# Fitting an antibody to crayfish molt-inhibiting hormone

The antibody covered a mostly helical face of molt-inhibiting hormone from Procambarus clarkii, where a hydrophobic patch lay beside a short loop and a scattering of charged side chains.

Target sequence: RYVFEECPGVMGNRAVHGKVTRVCEDCYNVFRDTDVLAGCRKGCFSSEMFKLCLLAMERVEEFPDFKRWIGILNA

Starting antibody Fv: VH: QVQLVQSGAEVKKPGASVKVSCKASGYDLSSYVLNWVRQAPGQGLEWMGWIFSKLGLTDYAQKVQGRVTMTADTSTSTAYMDLRSLRSDDTAVYYCARESSDGRTQALDVWGQGTTVTVSS VL: DIVMTQTPLSLSVTPGQPASISCKSSQSIDKNELWDSVYWYLQKPGQPPQLLIYEISNRASGVPDRFSGSGSGTDFTLKISRVEAEDVGIYYCMQDTESPYTFGQGTKVEIK

The predicted pose of the binder on its target:
Amino acid sequence: RYVFEECPGVMGNRAVHGKVTRVCEDCYNVFRDTDVLAGCRKGCFSSEMFKLCLLAMERVEEFPDFKRWIGILNA
Amino acid sequence: QVQLVQSGAEVKKPGASVKVSCKASGYDLSSYVLNWVRQAPGQGLEWMGWIFSKLGLTDYAQKVQGRVTMTADTSTSTAYMDLRSLRSDDTAVYYCARESSDGRTQALDVWGQGTTVTVSS
Amino acid sequence: DIVMTQTPLSLSVTPGQPASISCKSSQSIDKNELWDSVYWYLQKPGQPPQLLIYEISNRASGVPDRFSGSGSGTDFTLKISRVEAEDVGIYYCMQDTESPYTFGQGTKVEIK
Repeated sequence: RYVFEECPGVMGNRAVHGKVTRVCEDCYNVFRDTDVLAGCRKGCFSSEMFKLCLLAMERVEEFPDFKRWIGILNA
Repeated sequence: QVQLVQSGAEVKKPGASVKVSCKASGYDLSSYVLNWVRQAPGQGLEWMGWIFSKLGLTDYAQKVQGRVTMTADTSTSTAYMDLRSLRSDDTAVYYCARESSDGRTQALDVWGQGTTVTVSS
Repeated sequence: DIVMTQTPLSLSVTPGQPASISCKSSQSIDKNELWDSVYWYLQKPGQPPQLLIYEISNRASGVPDRFSGSGSGTDFTLKISRVEAEDVGIYYCMQDTESPYTFGQGTKVEIK
């Protein structure tokens, strides 16, 4: 799926976009649920499912950085 | 209609346990975060924790950590809150409340009717 | 823990008059954070709480437009432009910025 239409701030931030995309892919690989993947990516990753995925993968310590990056991608 | 229906009132002695049920209808219980909130007589609201069964996640308020277990049975669309080692200050009305899917955050848009738990010696 | 402090704790209002309820948080809640917010609930007599306002200023479905929320930083406000008899009850603000999620102590609104 092409994601530029969902993330207004992706230009110049493709490395960040790759990092957040990887979180949702890793979450899907653990839970094998398409609603999880869709929910994780919803709103250019600005979703509670994204945070829940980090929690489920024991990566909640990374969330402050991801919050900042997702804020940039939604700008 | 989206609805949460809770089990009936309970009277317990200190040291006992209580298990409150919350049956969901009109939506998929596993797809929404479900919170538990209690209210002591004449007091305000106190958050106890939430469960998100799709990912096997729970978060409990520190005050009840170690005494509470929140579970869900998706085959019966029923969530449970098990509170152990009851004390008189656990006397409260206990609510289950569903988080809305429309937000990024904990908007509790559907509430159960409440279950009164009385702990007295 | 983030403490949410409501003022006033009790409010008597003549029907049709405005009411304003303040909620102050012990820590800043950034309006621009995508996951951190403030909510308002109404508990009518004998009923469970019901959602009025989510994400500081958005009315929940079915909530009349006489209810409005605003605020930033540590200061948040719920306003009722014209109080009606059905608005009586206890109003609570809540934060979900960090666990444990915490409510204000409540503001009882009555008709005089």

All structures and outcomes described here were computed by a model, and none was measured in an experiment. Antibody residues carry H: or L: for the heavy or light chain, while target residues have no prefix. Numbering runs sequentially along each chain.

At the start, CDR-H2 covered the patch around Val36, Met49 and Leu52, CDR-H3 lay near Ser46 and Glu48, and CDR-L1 reached from Ser46 to Lys67 and Ile70. Each candidate was built on the parent sequence, meaning the best design up to that point, and its replacements were carried forward only where stated.

## Around the Ser46 loop and the acidic residues

The first candidate combined H:Val33→Tyr, H:Lys54→Leu and L:Trp35→Gln. The valine had grazed Glu48 and Leu52, and the lysine had paired with Asp33. The tryptophan had rested against Ser46, Ser47, Phe63, Lys67 and Ile70, with a hydrogen bond to the Ser47 backbone. Relative to the parent sequence, the predicted interaction was far weaker. No reliable pose emerged, so the loss of a salt bridge and a large ring was only a possible explanation.

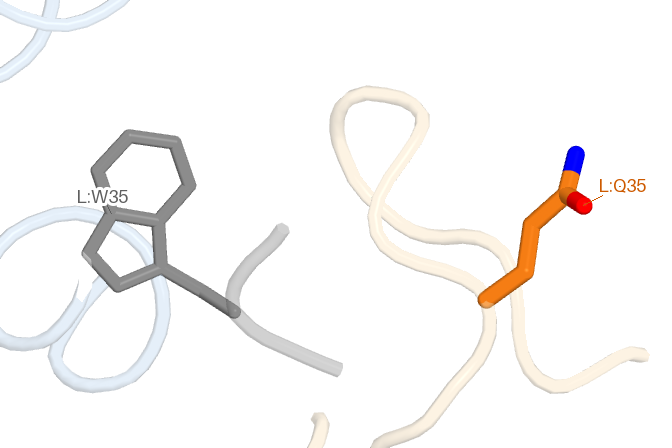
L:Trp35→Gln, with the old binder overlaid on the new pose, the old side chain gray and the new one orange; target residues, blue in close-ups, are too distant to appear here. These views use one predicted model apiece and draw its polar contacts as dashes; the text counts only contacts that most of the models share.

H:Thr105→Ile replaced a residue that only brushed Glu48. The change left predicted affinity about the same. Isoleucine stayed just as peripheral, suggesting that the hydroxyl had contributed little.

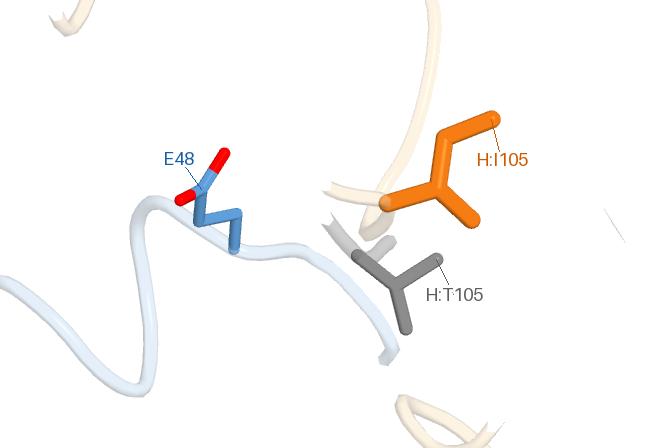
H:Thr105→Ile beside Glu48.

H:Arg104→Gly removed a side chain that lay against Ser46 and hydrogen-bonded to it. The prediction was essentially affinity-neutral. Glycine skimmed Ser46, Ser47 and Glu48, and H:Gln106 lost its hydrogen bond to Glu48, so neither bond seemed essential.

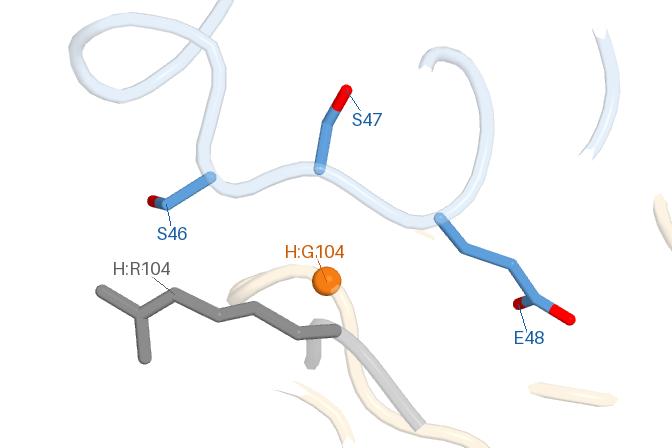
H:Arg104→Gly with Ser46, Ser47 and Glu48.

Next came H:Leu57→Ala, H:Arg104→Lys and L:Trp35→Phe. The leucine had covered Leu52, Leu55 and Ala56, the arginine had met Ser46, and the tryptophan had spanned the serine loop and the Lys67 helix. Once these were introduced, the modelled interaction weakened sharply, and the antibody could not be placed with confidence. Shrinking two hydrophobic side chains may have been responsible, and phenylalanine also lacks tryptophan's hydrogen-bond donor.

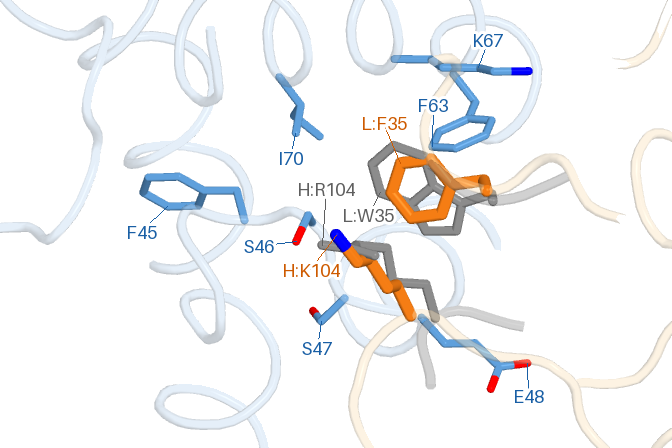
L:Trp35→Phe and H:Arg104→Lys with target residues including Ser46, Ser47, Phe63 and Lys67.

Another candidate carried H:Lys54→Arg, H:Glu99→Arg and L:Glu98→Gln. The lysine had contacted Asp33 and Val36, H:Glu99 had sat near the similarly charged Glu48, and L:Glu98 had made no lasting contact. The variant was predicted to gain a little affinity and became the parent sequence.

H:Arg54 kept the Asp33 salt bridge, H:Arg99 formed one with Glu48, and L:Gln98 stayed clear of the target. L:Trp35 also gained a hydrogen bond to the Ser46 backbone. Turning repulsion into attraction at Glu48 was the most plausible benefit, though that replacement was not tested alone.

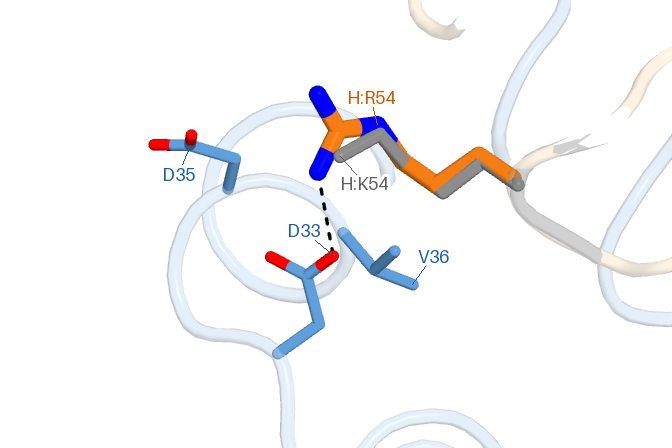
H:Lys54→Arg with Asp33, Asp35 and Val36.

## The hydrophobic patch and the polar rim

H:Arg54→Phe, L:Glu33→Gln and L:Asp36→Tyr each removed a charge. The arginine had paired with Asp33, the glutamate with Lys67, and the aspartate with Lys51 and Lys67. The computed hold on the target was looser.

H:Phe54 settled against Val36 and Met49, L:Gln33 hydrogen-bonded to Lys67, and L:Tyr36 hydrogen-bonded to Lys51 while touching Phe63 and Lys67. These neutral contacts apparently failed to make up for the salt bridges and for some CDR-H2 packing lost alongside them.

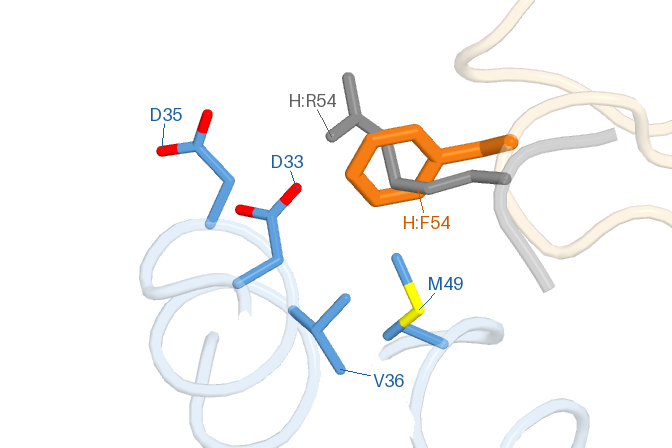
H:Arg54→Phe with Asp33, Asp35, Val36 and Met49.

H:Arg104→Ser shortened a residue that now only grazed Ser46 and Asn74. Relative to the parent sequence, predicted binding was neither clearly stronger nor weaker. Serine made no persistent contact, and nearby interactions shifted. As with glycine, the result suggested that this arginine was dispensable.

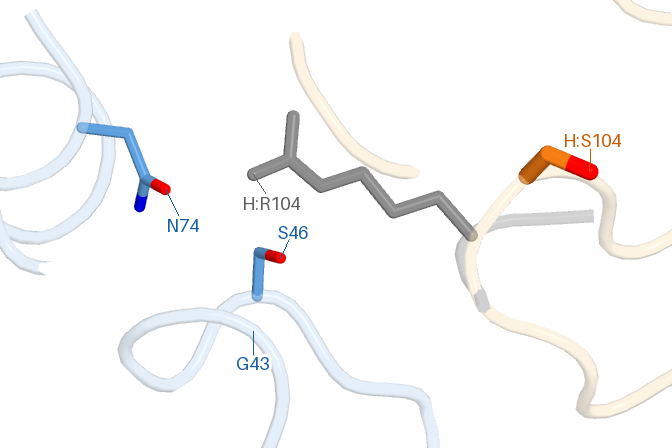
H:Arg104→Ser with Gly43, Ser46 and Asn74.

H:Leu55→Met altered a side chain nestled among Phe31, Val36, Leu52 and Ala56. The change did not appreciably alter predicted affinity. Methionine reached Cys53 instead of Ala56 and kept the other neighbours, while salt bridges were gained and lost elsewhere. The patch seemed to accept either of these similarly sized hydrophobic residues.

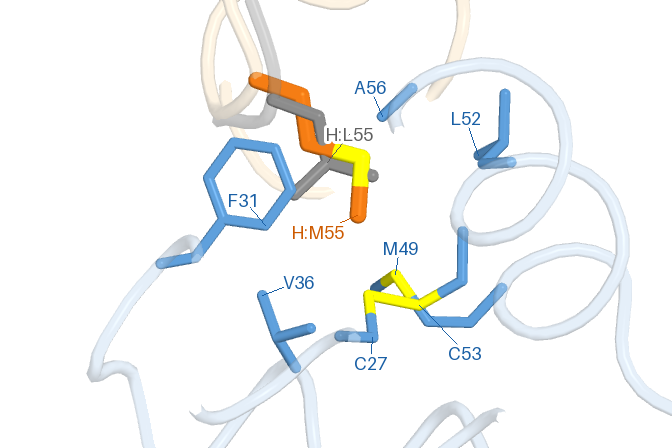
H:Leu55→Met with target residues including Phe31, Val36, Leu52, Cys53 and Ala56.

H:Phe52→Ala took away a ring that lay on Met49 and Leu52. The prediction marked it as probably affinity-reducing. Alanine still touched Leu52 but no longer reached Met49, and the distant salt bridge from L:Glu33 to Lys67 disappeared. H:Leu55 picked up Met49, perhaps without fully replacing the ring's broad surface.

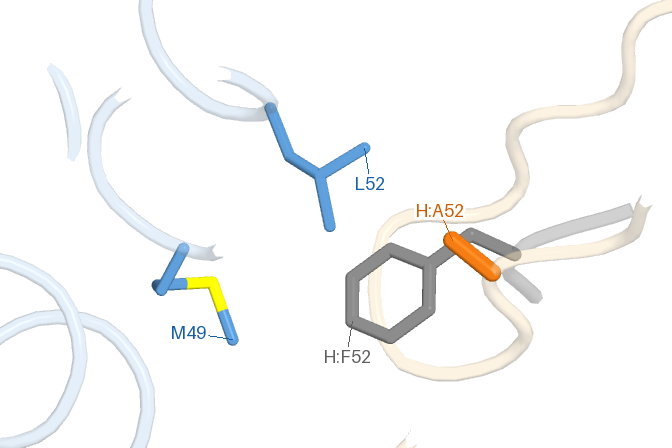
H:Phe52→Ala with Met49 and Leu52.

Across the interface, L:Glu33→Tyr replaced one of the salt-bridge partners of Lys67. Once it was introduced, the modelled interaction persisted at about the same strength. Tyrosine hydrogen-bonded to the Gly71 backbone and leaned on Asn74, which may have offset the lost charge pair.

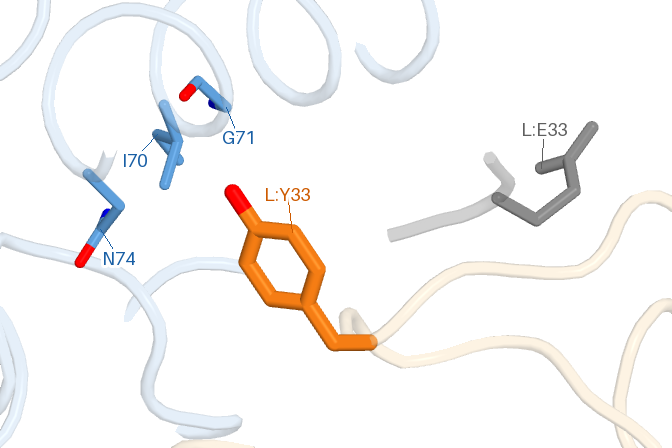
L:Glu33→Tyr with Ile70, Gly71 and Asn74, the old binder overlaid on the new pose.

## The target backbone from Ser46 to Met49

H:Ser101→Pro changed a CDR-H3 residue that had no stable contact with the target. The variant was predicted to gain affinity and became the parent sequence.

Proline packed against Met49, and its backbone hydrogen-bonded to the backbones of Glu48 and Met49. Because proline's ring restricts the chain, it may have held the loop in a shape that presented its carbonyl to the start of the target helix. This replacement was made alone, so the gain could be assigned to it.

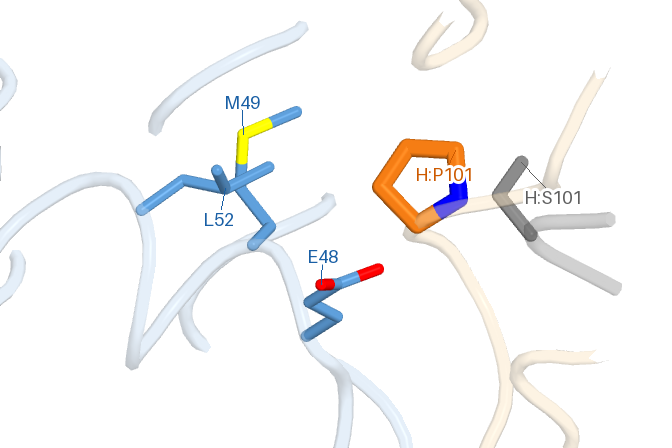
H:Ser101→Pro with Glu48, Met49 and Leu52.

L:Leu34→Asp put a charge where leucine had touched Ser46, Lys67 and Ile70. The predicted hold was probably looser. Aspartate found no steady partner, even with Lys67 nearby, and neighbouring L:Trp35 lost its hydrogen bonds to the Ser46 and Ser47 backbones. The leucine may therefore have helped to position the tryptophan.

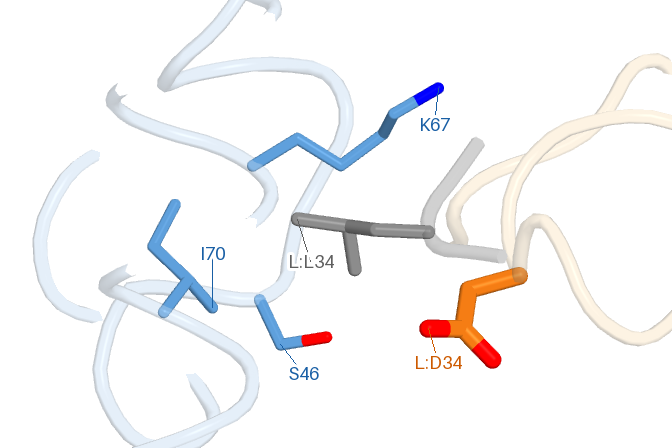
L:Leu34→Asp with Ser46, Lys67 and Ile70.

L:Trp35→Leu replaced the tryptophan itself, which had made those hydrogen bonds and pressed against Ser47, Glu48 and Lys67. Relative to the parent sequence, the computed interaction was far weaker.

Leucine touched Ser47 and Phe63 but made no hydrogen bond, and H:Pro101 lost its backbone bond to Glu48. Hydrophobicity alone seemed insufficient at a site suited to a broad ring with a polar NH. That reading also fitted the earlier candidates with glutamine or phenylalanine here.

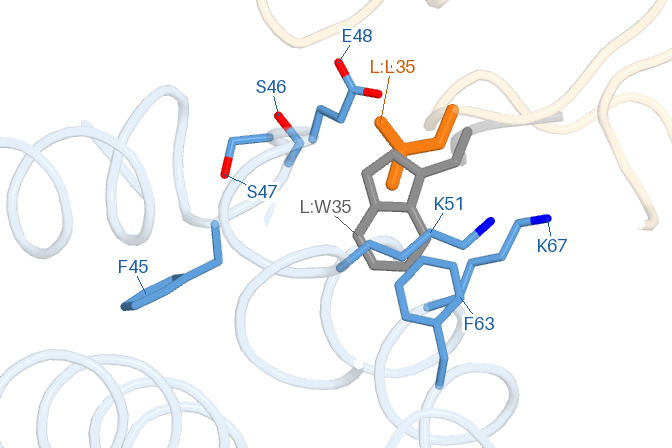
L:Trp35→Leu with target residues including Ser46, Ser47, Glu48, Phe63 and Lys67.

## The heavy-chain loops facing Glu48 and Asp33

H:Pro101→Tyr, H:Arg104→Ser and H:Gln106→Arg came together in CDR-H3. Proline had bonded to the Glu48 and Met49 backbones, arginine had touched Ser46, and glutamine had rested on Glu48. The combination decreased predicted affinity.

H:Tyr101 made only glancing contacts, H:Ser104 made no steady ones, and H:Arg106 hydrogen-bonded to the Ser46 backbone, a bond that L:Trp35 lost. Since H:Ser104 had been tolerated before, losing the proline was a likelier cause, although H:Arg106 could have contributed.

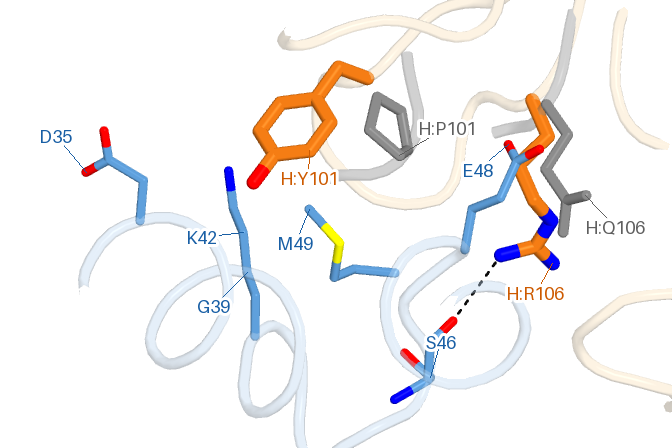
H:Pro101→Tyr and H:Gln106→Arg with target residues including Lys42, Ser46, Glu48 and Met49, the old binder overlaid on the new pose.

The next candidate joined H:Arg54→Lys, H:Arg99→Ser and H:Pro101→Leu. H:Arg54 had paired with Asp33 and Asp35, H:Arg99 had paired with Glu48, and the proline had sat against Met49. The set was predicted to be affinity-reducing.

Lysine kept the Asp33 bridge, but serine hardly reached Glu48 and leucine had no consistent contact. The loss probably arose in CDR-H3, which gave up both its salt bridge and its backbone hydrogen bonds.

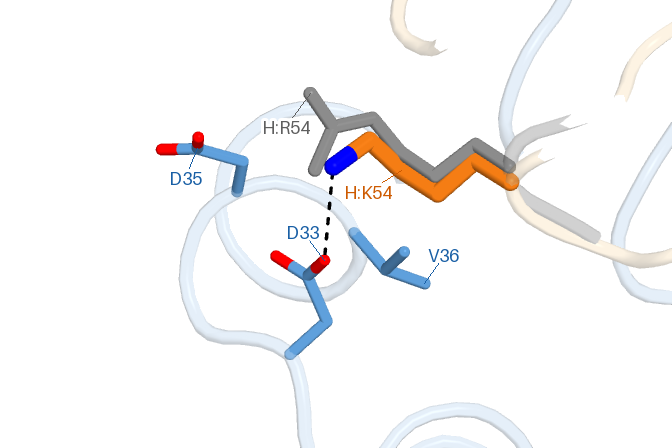
H:Arg54→Lys with Asp33, Asp35 and Val36.

H:Val33→Tyr, H:Arg99→His and H:Pro101→Arg all bordered Glu48, which the valine had brushed, the arginine had paired with and the proline had hydrogen-bonded to. Once they were introduced, the modelled interaction weakened greatly.

Tyrosine hydrogen-bonded to Glu48 and touched Leu52, while histidine met Glu48 without a salt bridge and H:Arg101 landed near the positively charged Lys42. H:Leu55 and H:Leu57 both lost contact with Leu52. Charge repulsion, missing backbone bonds and crowding by the tyrosine may all have played a part.

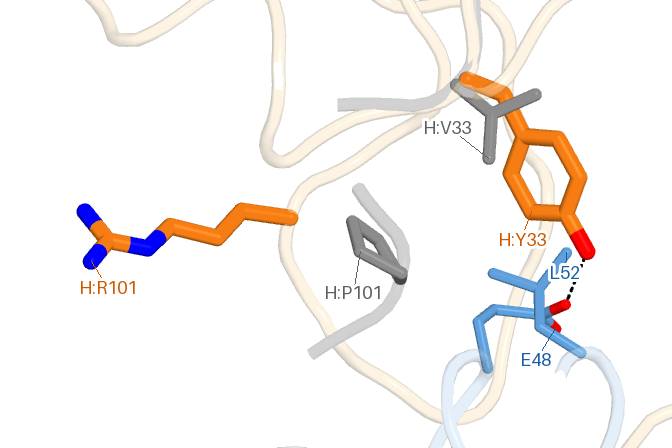
H:Pro101→Arg and H:Val33→Tyr with Glu48 and Leu52, the old binder overlaid on the new pose.

Another candidate combined H:Asp28→Thr, H:Arg54→Lys and H:Gln106→Lys. The aspartate, in CDR-H1, had made no lasting contact, the arginine had paired with Asp33 and Asp35, and the glutamine had rested on Glu48. The variant was predicted to gain affinity and became the parent sequence.

H:Thr28 stayed off the target, H:Lys54 paired with Asp33 and touched Val36, and H:Lys106 lay against Glu48 without a salt bridge. These contacts did not clearly explain the gain. A more positive antibody surface may have suited the acidic residues opposite, but no single replacement could be credited.

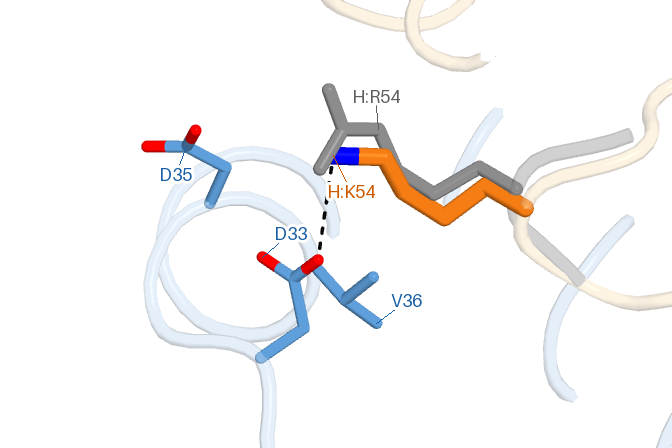
H:Arg54→Lys beside Asp33, Asp35 and Val36.

## The whole interface

That candidate was the best overall, with predicted binding far better than at the start. It carried H:Asp28→Thr, H:Glu99→Arg, H:Ser101→Pro, H:Gln106→Lys and L:Glu98→Gln, while H:Lys54 had returned to its original identity.

Final antibody Fv: VH: QVQLVQSGAEVKKPGASVKVSCKASGYTLSSYVLNWVRQAPGQGLEWMGWIFSKLGLTDYAQKVQGRVTMTADTSTSTAYMDLRSLRSDDTAVYYCARRSPDGRTKALDVWGQGTTVTVSS VL: DIVMTQTPLSLSVTPGQPASISCKSSQSIDKNELWDSVYWYLQKPGQPPQLLIYEISNRASGVPDRFSGSGSGTDFTLKISRVEAEDVGIYYCMQDTQSPYTFGQGTKVEIK

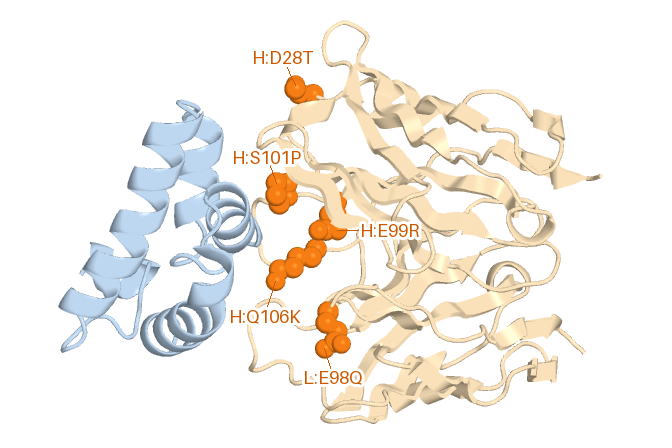
The final complex, with the target pale blue, the antibody pale orange and side chains that differ from the start shown as orange spheres.

The predictions favored a binder that engaged the target backbone from Ser46 to Met49, using tryptophan at L:35 and proline at H:101, probably with support from leucine at L:34. Over the Leu52 patch, the best design kept the hydrophobic H:Trp50, H:Phe52, H:Leu55 and H:Leu57, and methionine was tolerated at H:55.

Around that core, the favored designs matched the target's charges, with arginine at H:99 and lysine at H:106 by Glu48, lysine or arginine at H:54 by Asp33, and aspartate at L:36 by Lys67. Those preferences came from combined replacements and were less certain. H:104, H:105 and L:33 offered room for variation.

The predictions argued most clearly against a smaller side chain at L:35, and more tentatively against an acid at L:34 or alanine at H:52. Combinations that removed H:Pro101, put tyrosine at H:33 or stripped several salt bridges at once were also disfavored.